# Side-chain replacements in a nanobody against a limonene-1,2-epoxide hydrolase domain

The target was a bacterial limonene-1,2-epoxide hydrolase domain-containing protein.

Target sequence: MTTPIETINAFMAAVAVKDYDTALRYIAPTCEYDNVPMGKVVGPDGVRAVLQPFFAPTIANEFHILRSLADGPLVFLERLDRHQLESGWVELPVTGVFEVHDGLITLWRDYFDLNTIMSKWPMP

Starting nanobody (VHH), numbered sequentially: EVQLVESGGGLVQPGRSLTLSCAASGFDISEYTTGWYRQAPGKQRELVAAIYKDRTYYADSVKGRFTISRDNAKNSIYLQMNSLRPEDTALYYCAARNILFGYAYWGQGTQVTVSS

Computed backbone of the complex, before any changes:
């Protein structure tokens, strides 16, 4: 039996290596992906439309879970996300709220500092 | 058609002020992260200031001297540049980016030259 945390870990591992075909299998059709400072999208196509261009300039991605708390389908993660760009590594502290039902992520809501992204991510 | 048009550049003496303007058409500027970039000869383009909703960012080199603002009714952003220095000499570009979906629009630039 796969726990909600195990589902999230498998999802994040696929994202880290930009394996979106594998990653999106964990995304429910109704999944709300909410990047709180920037906006929200729905479903696997929405998630791909955000992740693929965002990670395009990255050479490497690491999602370090610092703390976690799970209660049934609800999971809170405190993470340190690290992304290697040509300019160097960027570290982004993120707190995320997830819900997982039947092995599918139905909510992914991330809180983080937008100015870090605005100042350090290359322009497309 | 999407367009960003900068204006307000020119030649000024050190210590003086200029206001740059950027008028957007074909999209709603309030929906984007918008800002000013500059490129001096032989240097890479660098972010000077940006605004998104009620958040602003300034490069350390201009903090306290430059102020970015947005007028949604005019679909425009502005850069007030005070206490100008020779090192502020550059071609200044207005840009709008959709951080969520990873695309951007660029203006053609306006030249600012600070010299005696």

All structures and effects reported here came from computed predictions of the interface, not from measurements.

## CDR2 and CDR3 at the target surface

Introduced together into the starting binder, Y52I, R55N, R97V and A104F were a large setback for predicted binding. In CDR2, Tyr52 and Arg55 had rested on target Leu114. In CDR3, Arg97 had hydrogen-bonded to the backbone of target Trp121 and Pro122, and Ala104 had met target Pro124. The variant could not be placed reliably, and no single replacement could be blamed.

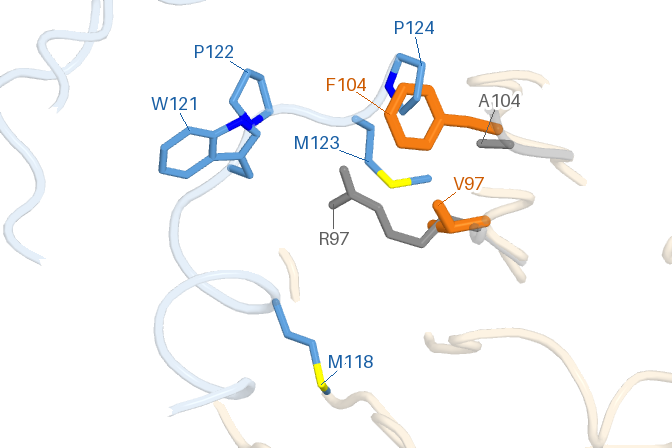
R97V and A104F overlaid on the earlier pose near target Trp121 to Pro124, with old side chains gray, new ones orange and target residues blue. Throughout, dashed lines are the polar contacts of just the one model drawn; the text counts only contacts that most of the models share.

The model suggested that L100E left affinity far lower than before. Leu100 in CDR3 had lain against target Met38, Gly39 and Val50, whereas the glutamate variant had no dependable placement. This largely nonpolar patch probably could not compensate for burying a charge.

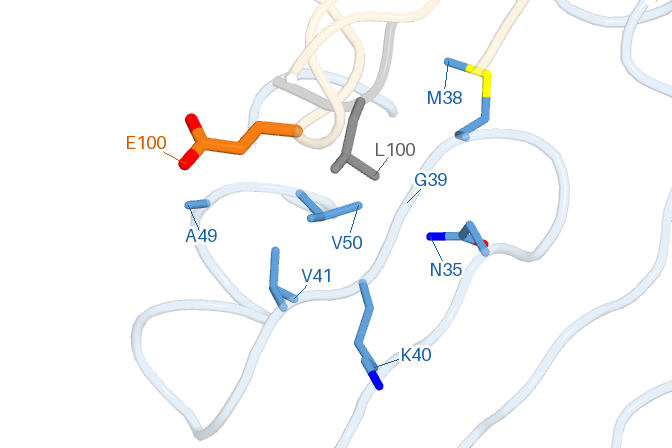
L100E beside target Met38, Gly39 and Val50.

With G102S, affinity was expected to decrease sharply. Gly102 in CDR3 had only grazed target Pro53 and Pro124, and the variant's binding geometry was uncertain. Such sparse contacts did not explain the loss.

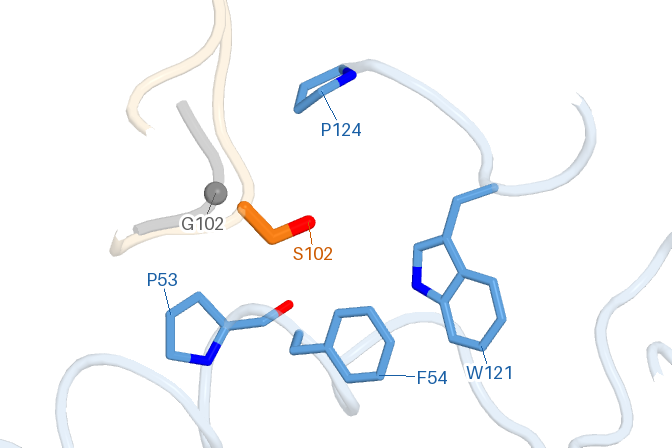
G102S near target Pro53, Phe54, Trp121 and Pro124.

Y57Q, when placed in the running best, shifted predicted binding very unfavorably. Tyr57 in CDR2 had leaned on target Ser119, and no reliable complex emerged with glutamine. A flexible amide may have been a poor substitute for the broad ring.

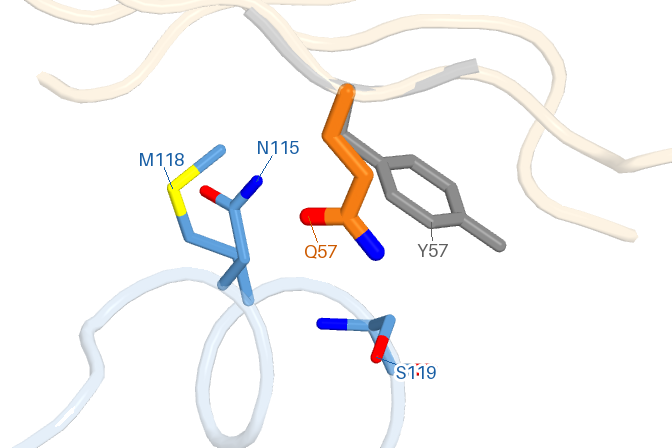
Y57Q overlaid on the earlier pose, with target Asn115, Met118 and Ser119.

The modelled grip of the variant carrying T56L, Y57W, L100F and F101A loosened greatly. Binder Thr56 had made a backbone hydrogen bond with target Asn115, and binder Phe101 had covered target Val41, Ala49 and Val50. Losing that ring plausibly mattered, but the contacting side chains at 57 and 100 changed too, and the new arrangement was unresolved.

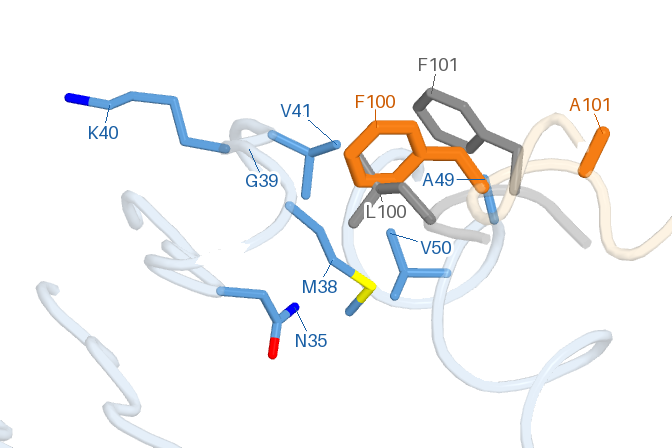
L100F and F101A overlaid on the earlier pose, with target Met38, Val41, Ala49 and Val50.

## Around target Leu114 and Met118

Introduced into CDR2, A50K and R55Y were a major setback for computed binding. Tyr55 kept the contact with target Leu114, and Lys50 pressed on target Met118, which alanine had scarcely reached. Binder Thr33 and Ile99 both lost that methionine, suggesting that the long lysine crowded them out.

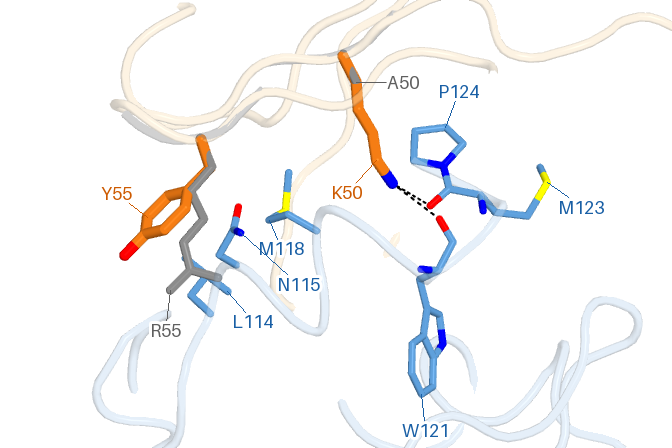
R55Y and A50K near target Leu114 and Met118, with the old binder overlaid on the new pose.

The model indicated that R55V with I99L left affinity higher than before, and this variant became the running best. Binder Val55 still met target Leu114, while binder Leu99 kept target Met38 and Met118 and traded Leu114 for Ile117. Compact, uncharged valine may have suited the nonpolar surface better than arginine, or leucine's branching may have fitted better. Neither replacement was tested alone.

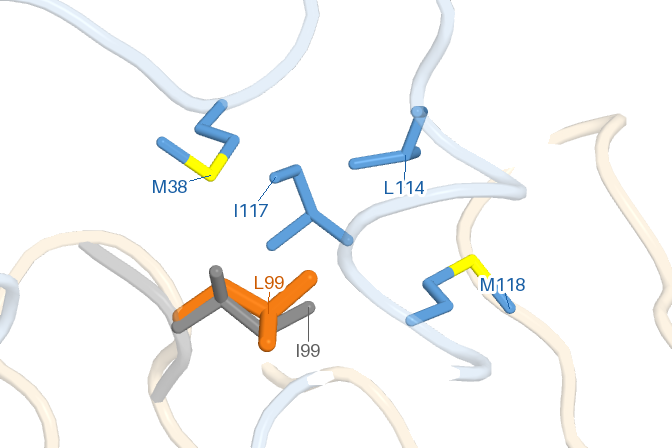
I99L among target Met38, Leu114, Ile117 and Met118.

With Y57F and L99E, affinity was predicted to decrease. Lacking the hydroxyl, binder Phe57 retained target Ser119 but lost Asn115. Binder Glu99 held target Met38 but gave up Ile117 and Met118, consistent with a carboxylate avoiding hydrophobic neighbors. The hydrogen bond from binder Arg97 to target Pro122 also disappeared.

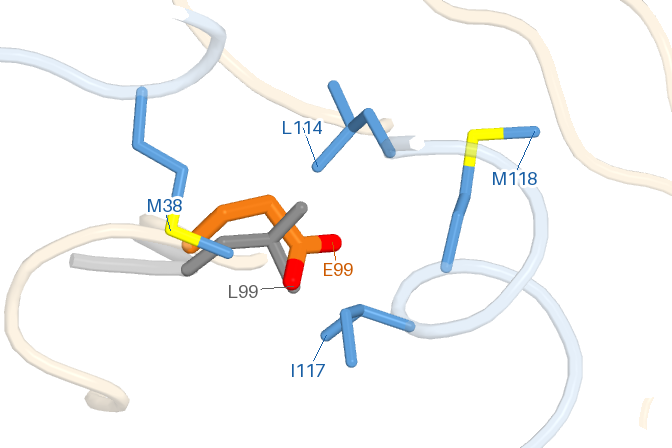
L99E among target Met38, Leu114, Ile117 and Met118.

## CDR3 between target Pro53 and the C-terminal loop

Y52F, F101Y, G102M and Y103V, when placed in the running best, shifted modelled binding unfavorably. Binder Phe52 and Tyr101 kept their predecessors' partners, and Met102 reached target Pro53, Phe54 and Trp121. However, binder Val103 made no lasting contact, and Arg97 lost its bond to target Pro122. That loss, or the new hydroxyl at 101 on a nonpolar patch, may have outweighed the added packing.

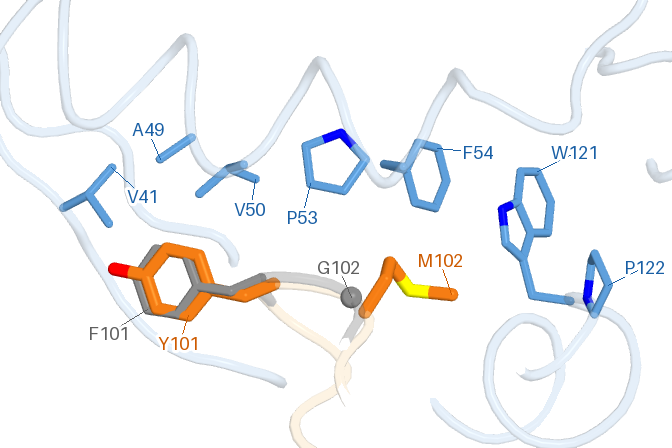
F101Y and G102M with target Val41, Val50, Pro53, Phe54 and Trp121.

The predicted grip of the V55E, R97Y, F101Y and G102N variant loosened severely. Binder Glu55 left target Leu114, and binder Tyr97 lay on target Met123 and Pro124 without arginine's hydrogen bonds. Binder Asn102 bonded to the backbone of target Pro53, but the Thr56 bond to target Asn115 vanished. The losses in both loops probably exceeded the gains.

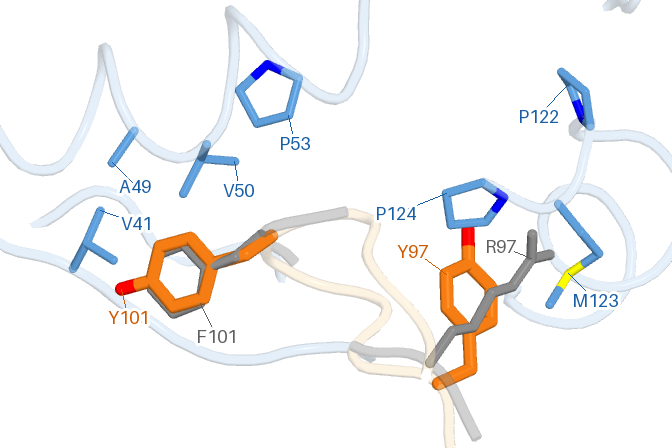
F101Y and R97Y with target Val41, Val50, Met123 and Pro124.

## CDR1 and neighboring loops around target Met118

Introduced into CDR1, T33Q was an improvement for predicted binding and was carried forward. Glutamine contacted target Met118 as threonine had. Binder Tyr52 now also met that methionine, and framework Trp106 hydrogen-bonded to the backbone of target Pro124. The longer side chain may have helped the surrounding interface settle more closely.

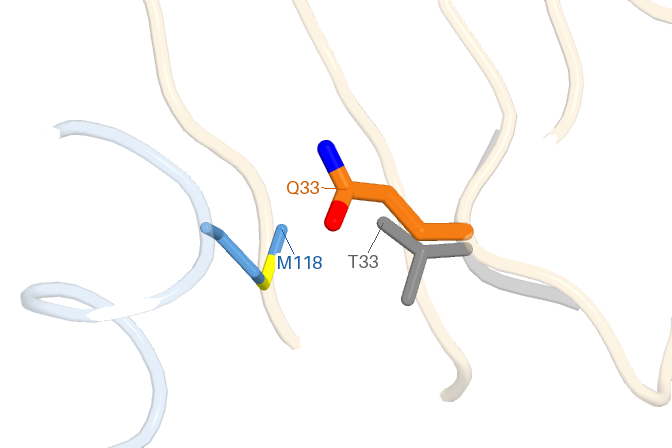
T33Q beside target Met118.

The model suggested that Y52F with D54E left affinity about where it was, and neither was retained. Binder Phe52 stayed on target Leu114 and Met118 but lacked tyrosine's hydrogen bond to the target Met38 backbone, which therefore seemed dispensable. Neither acidic residue at binder position 54 engaged the target consistently.

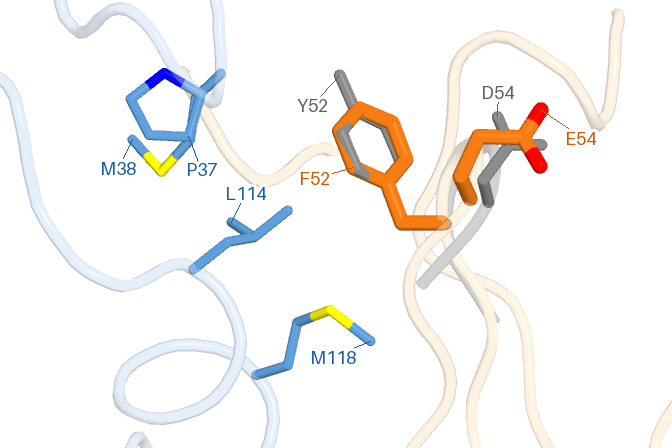
Y52F and D54E with target Met38, Leu114 and Met118.

With I29V, Y52F, G102M and A104G, affinity was expected to increase, and all four entered the running best. Binder Met102 spanned target Pro53, Phe54 and Trp121, a hydrophobic cluster that glycine could not fill. Binder position 29 remained out of steady contact, Phe52 kept its packing, and Gly104 eased away from target Pro124. Binder Leu47 and Ala95 gained target Ser119 and Met123, respectively, and Arg97 added a bond to the target Ile117 backbone. Because Y52F and G102M had also appeared together in an unfavorable variant, any benefit from them apparently depended on the accompanying replacements.

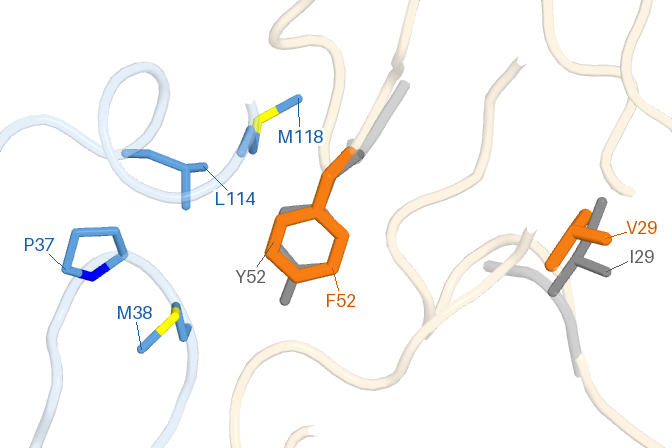
Y52F and I29V with target Met38, Leu114 and Met118.

## CDR3 and its flanking positions

I51M, R97V, L100T and Y103E, when placed in the running best, shifted computed binding very unfavorably. Binder Val97 still touched target Met123 and Pro124 but could not reproduce arginine's bonds to the target backbone at Ile117, Met118, Trp121 and Pro122. The smaller, polar Thr100 only skimmed leucine's former patch. Binder positions 51 and 103 stayed peripheral, making 97 and 100 the likelier causes.

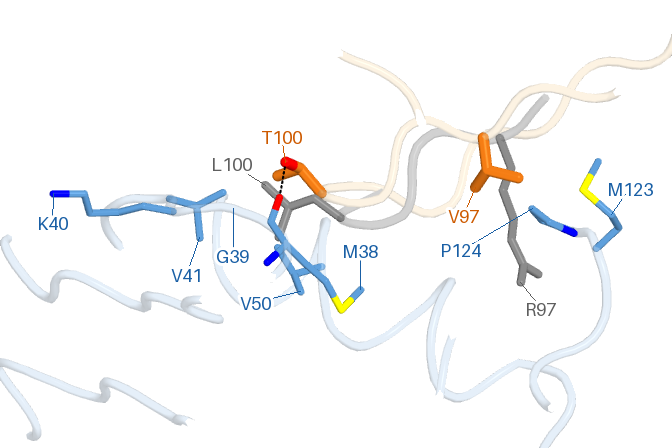
R97V and L100T with target Gly39, Val50, Met123 and Pro124.

The modelled grip of the Q33V, L100D, M102R and Y105M variant loosened greatly. Binder Val33 lacked glutamine's bond to the target Met118 backbone, Asp100 left target Gly39 and Val50, and Arg102 kept target Pro53 but lost Phe54 and Trp121. Binder position 105 remained marginal. Placing charges on both hydrophobic patches was a likely contributor.

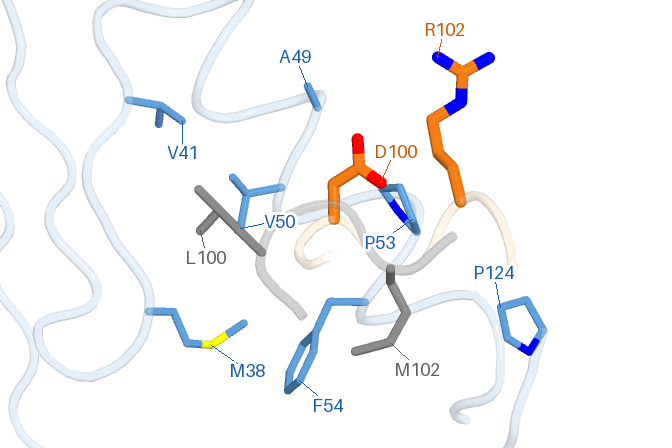
L100D and M102R with target Val50, Pro53 and Phe54.

Introduced together, F52L, R97Y, L99F and Y105L were a large setback for predicted binding. Binder Leu52 moved from target Leu114 and Met118 to Met38, and binder Tyr97 made none of arginine's backbone bonds. The bulkier Phe99 reached target Met118 and Met123, while binder Gln33 and Tyr37 lost those respective partners, possibly through crowding.

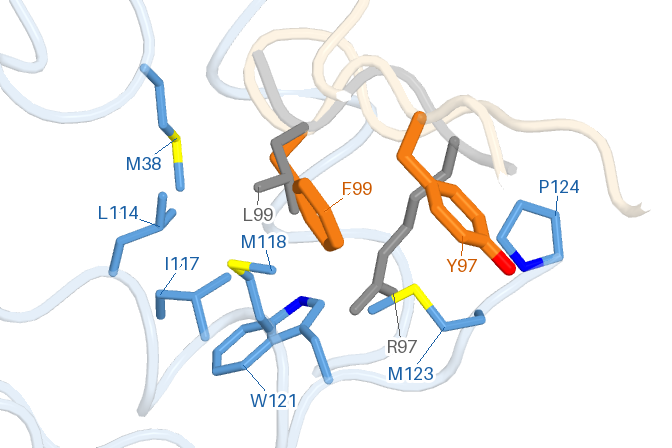
R97Y and L99F with target Met38, Met118, Trp121 and Met123.

The model indicated that Q33E left affinity essentially unchanged, so the binder kept Gln33. The similarly shaped glutamate still lay against target Met118, although it could not donate a hydrogen bond to that backbone. Side-chain reach therefore seemed more important here than the bond.

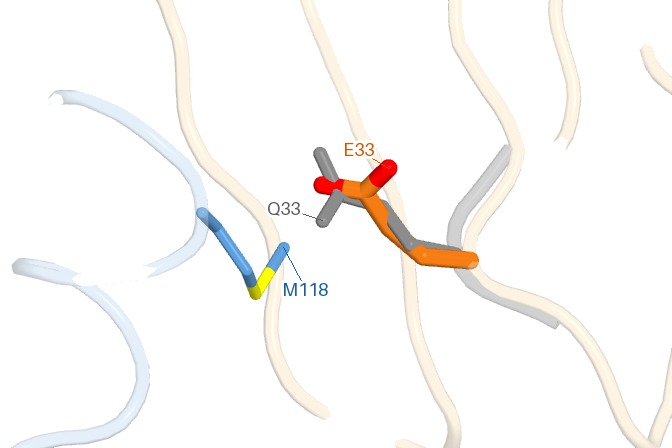
Q33E beside target Met118.

With A96Y, affinity was predicted to decrease. Both side chains, at the base of CDR3, only brushed target Met123, but the adjacent binder Arg97 lost its contact with target Pro124. The large ring may have acted indirectly by disturbing the loop.

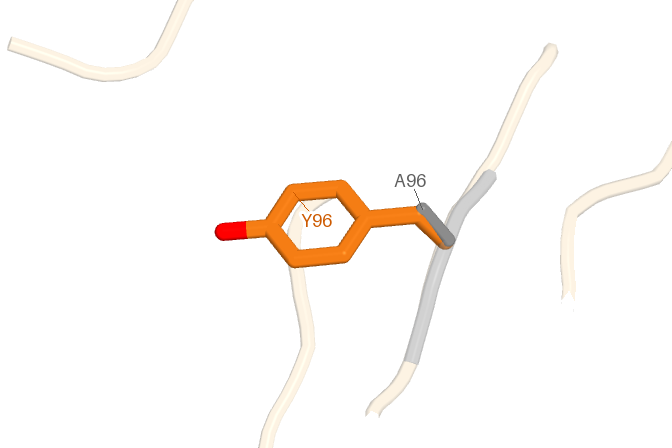
A96Y, with no target residue close enough to be drawn.

## The interface as a whole

The best design overall carried I29V, T33Q, Y52F, R55V, I99L, G102M and A104G. It was predicted to bind far better than the starting nanobody, with a confidently modelled interface.

Final sequence: EVQLVESGGGLVQPGRSLTLSCAASGFDVSEYQTGWYRQAPGKQRELVAAIFKDVTYYADSVKGRFTISRDNAKNSIYLQMNSLRPEDTALYYCAARNLLFMYGYWGQGTQVTVSS

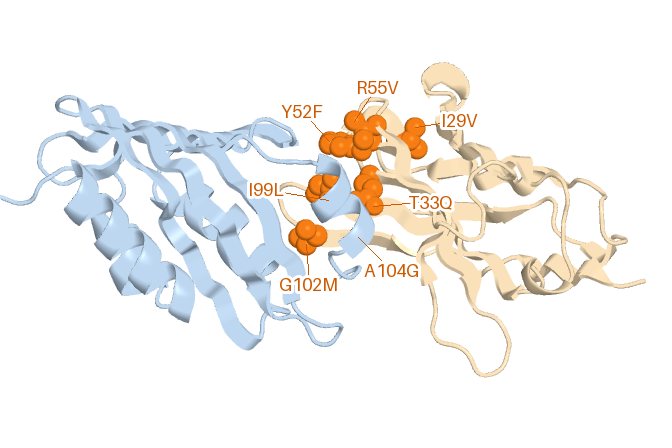
The final complex, with the target pale blue, the binder pale orange and side chains that differ from the start as orange spheres.

The predictions favored a binder with arginine at 97, donating hydrogen bonds to the target backbone at Ile117, Met118, Trp121 and Pro122, followed by a hydrophobic CDR3 stretch. In that stretch, Leu99 met target Met38, Leu100 and Phe101 covered the patch around target Val50, and Met102 reached target Pro53, Phe54 and Trp121.

Along the target helix from Leu114 to Ser119, the favored binder had glutamine or glutamate at 33, an aromatic ring at 52, valine at 55, a backbone hydrogen bond at Thr56 and tyrosine at 57. Framework Tyr37 and Trp106 lay against target Met123.

The predictions disfavored replacing binder Arg97 or Tyr57, placing charges at 99, 100 or 102, using small polar residues at 100 or 102, and adding bulk at 50 or 96. Of these liabilities, only L100E, G102S, Y57Q and A96Y were isolated, and the rest were inferred from combined replacements.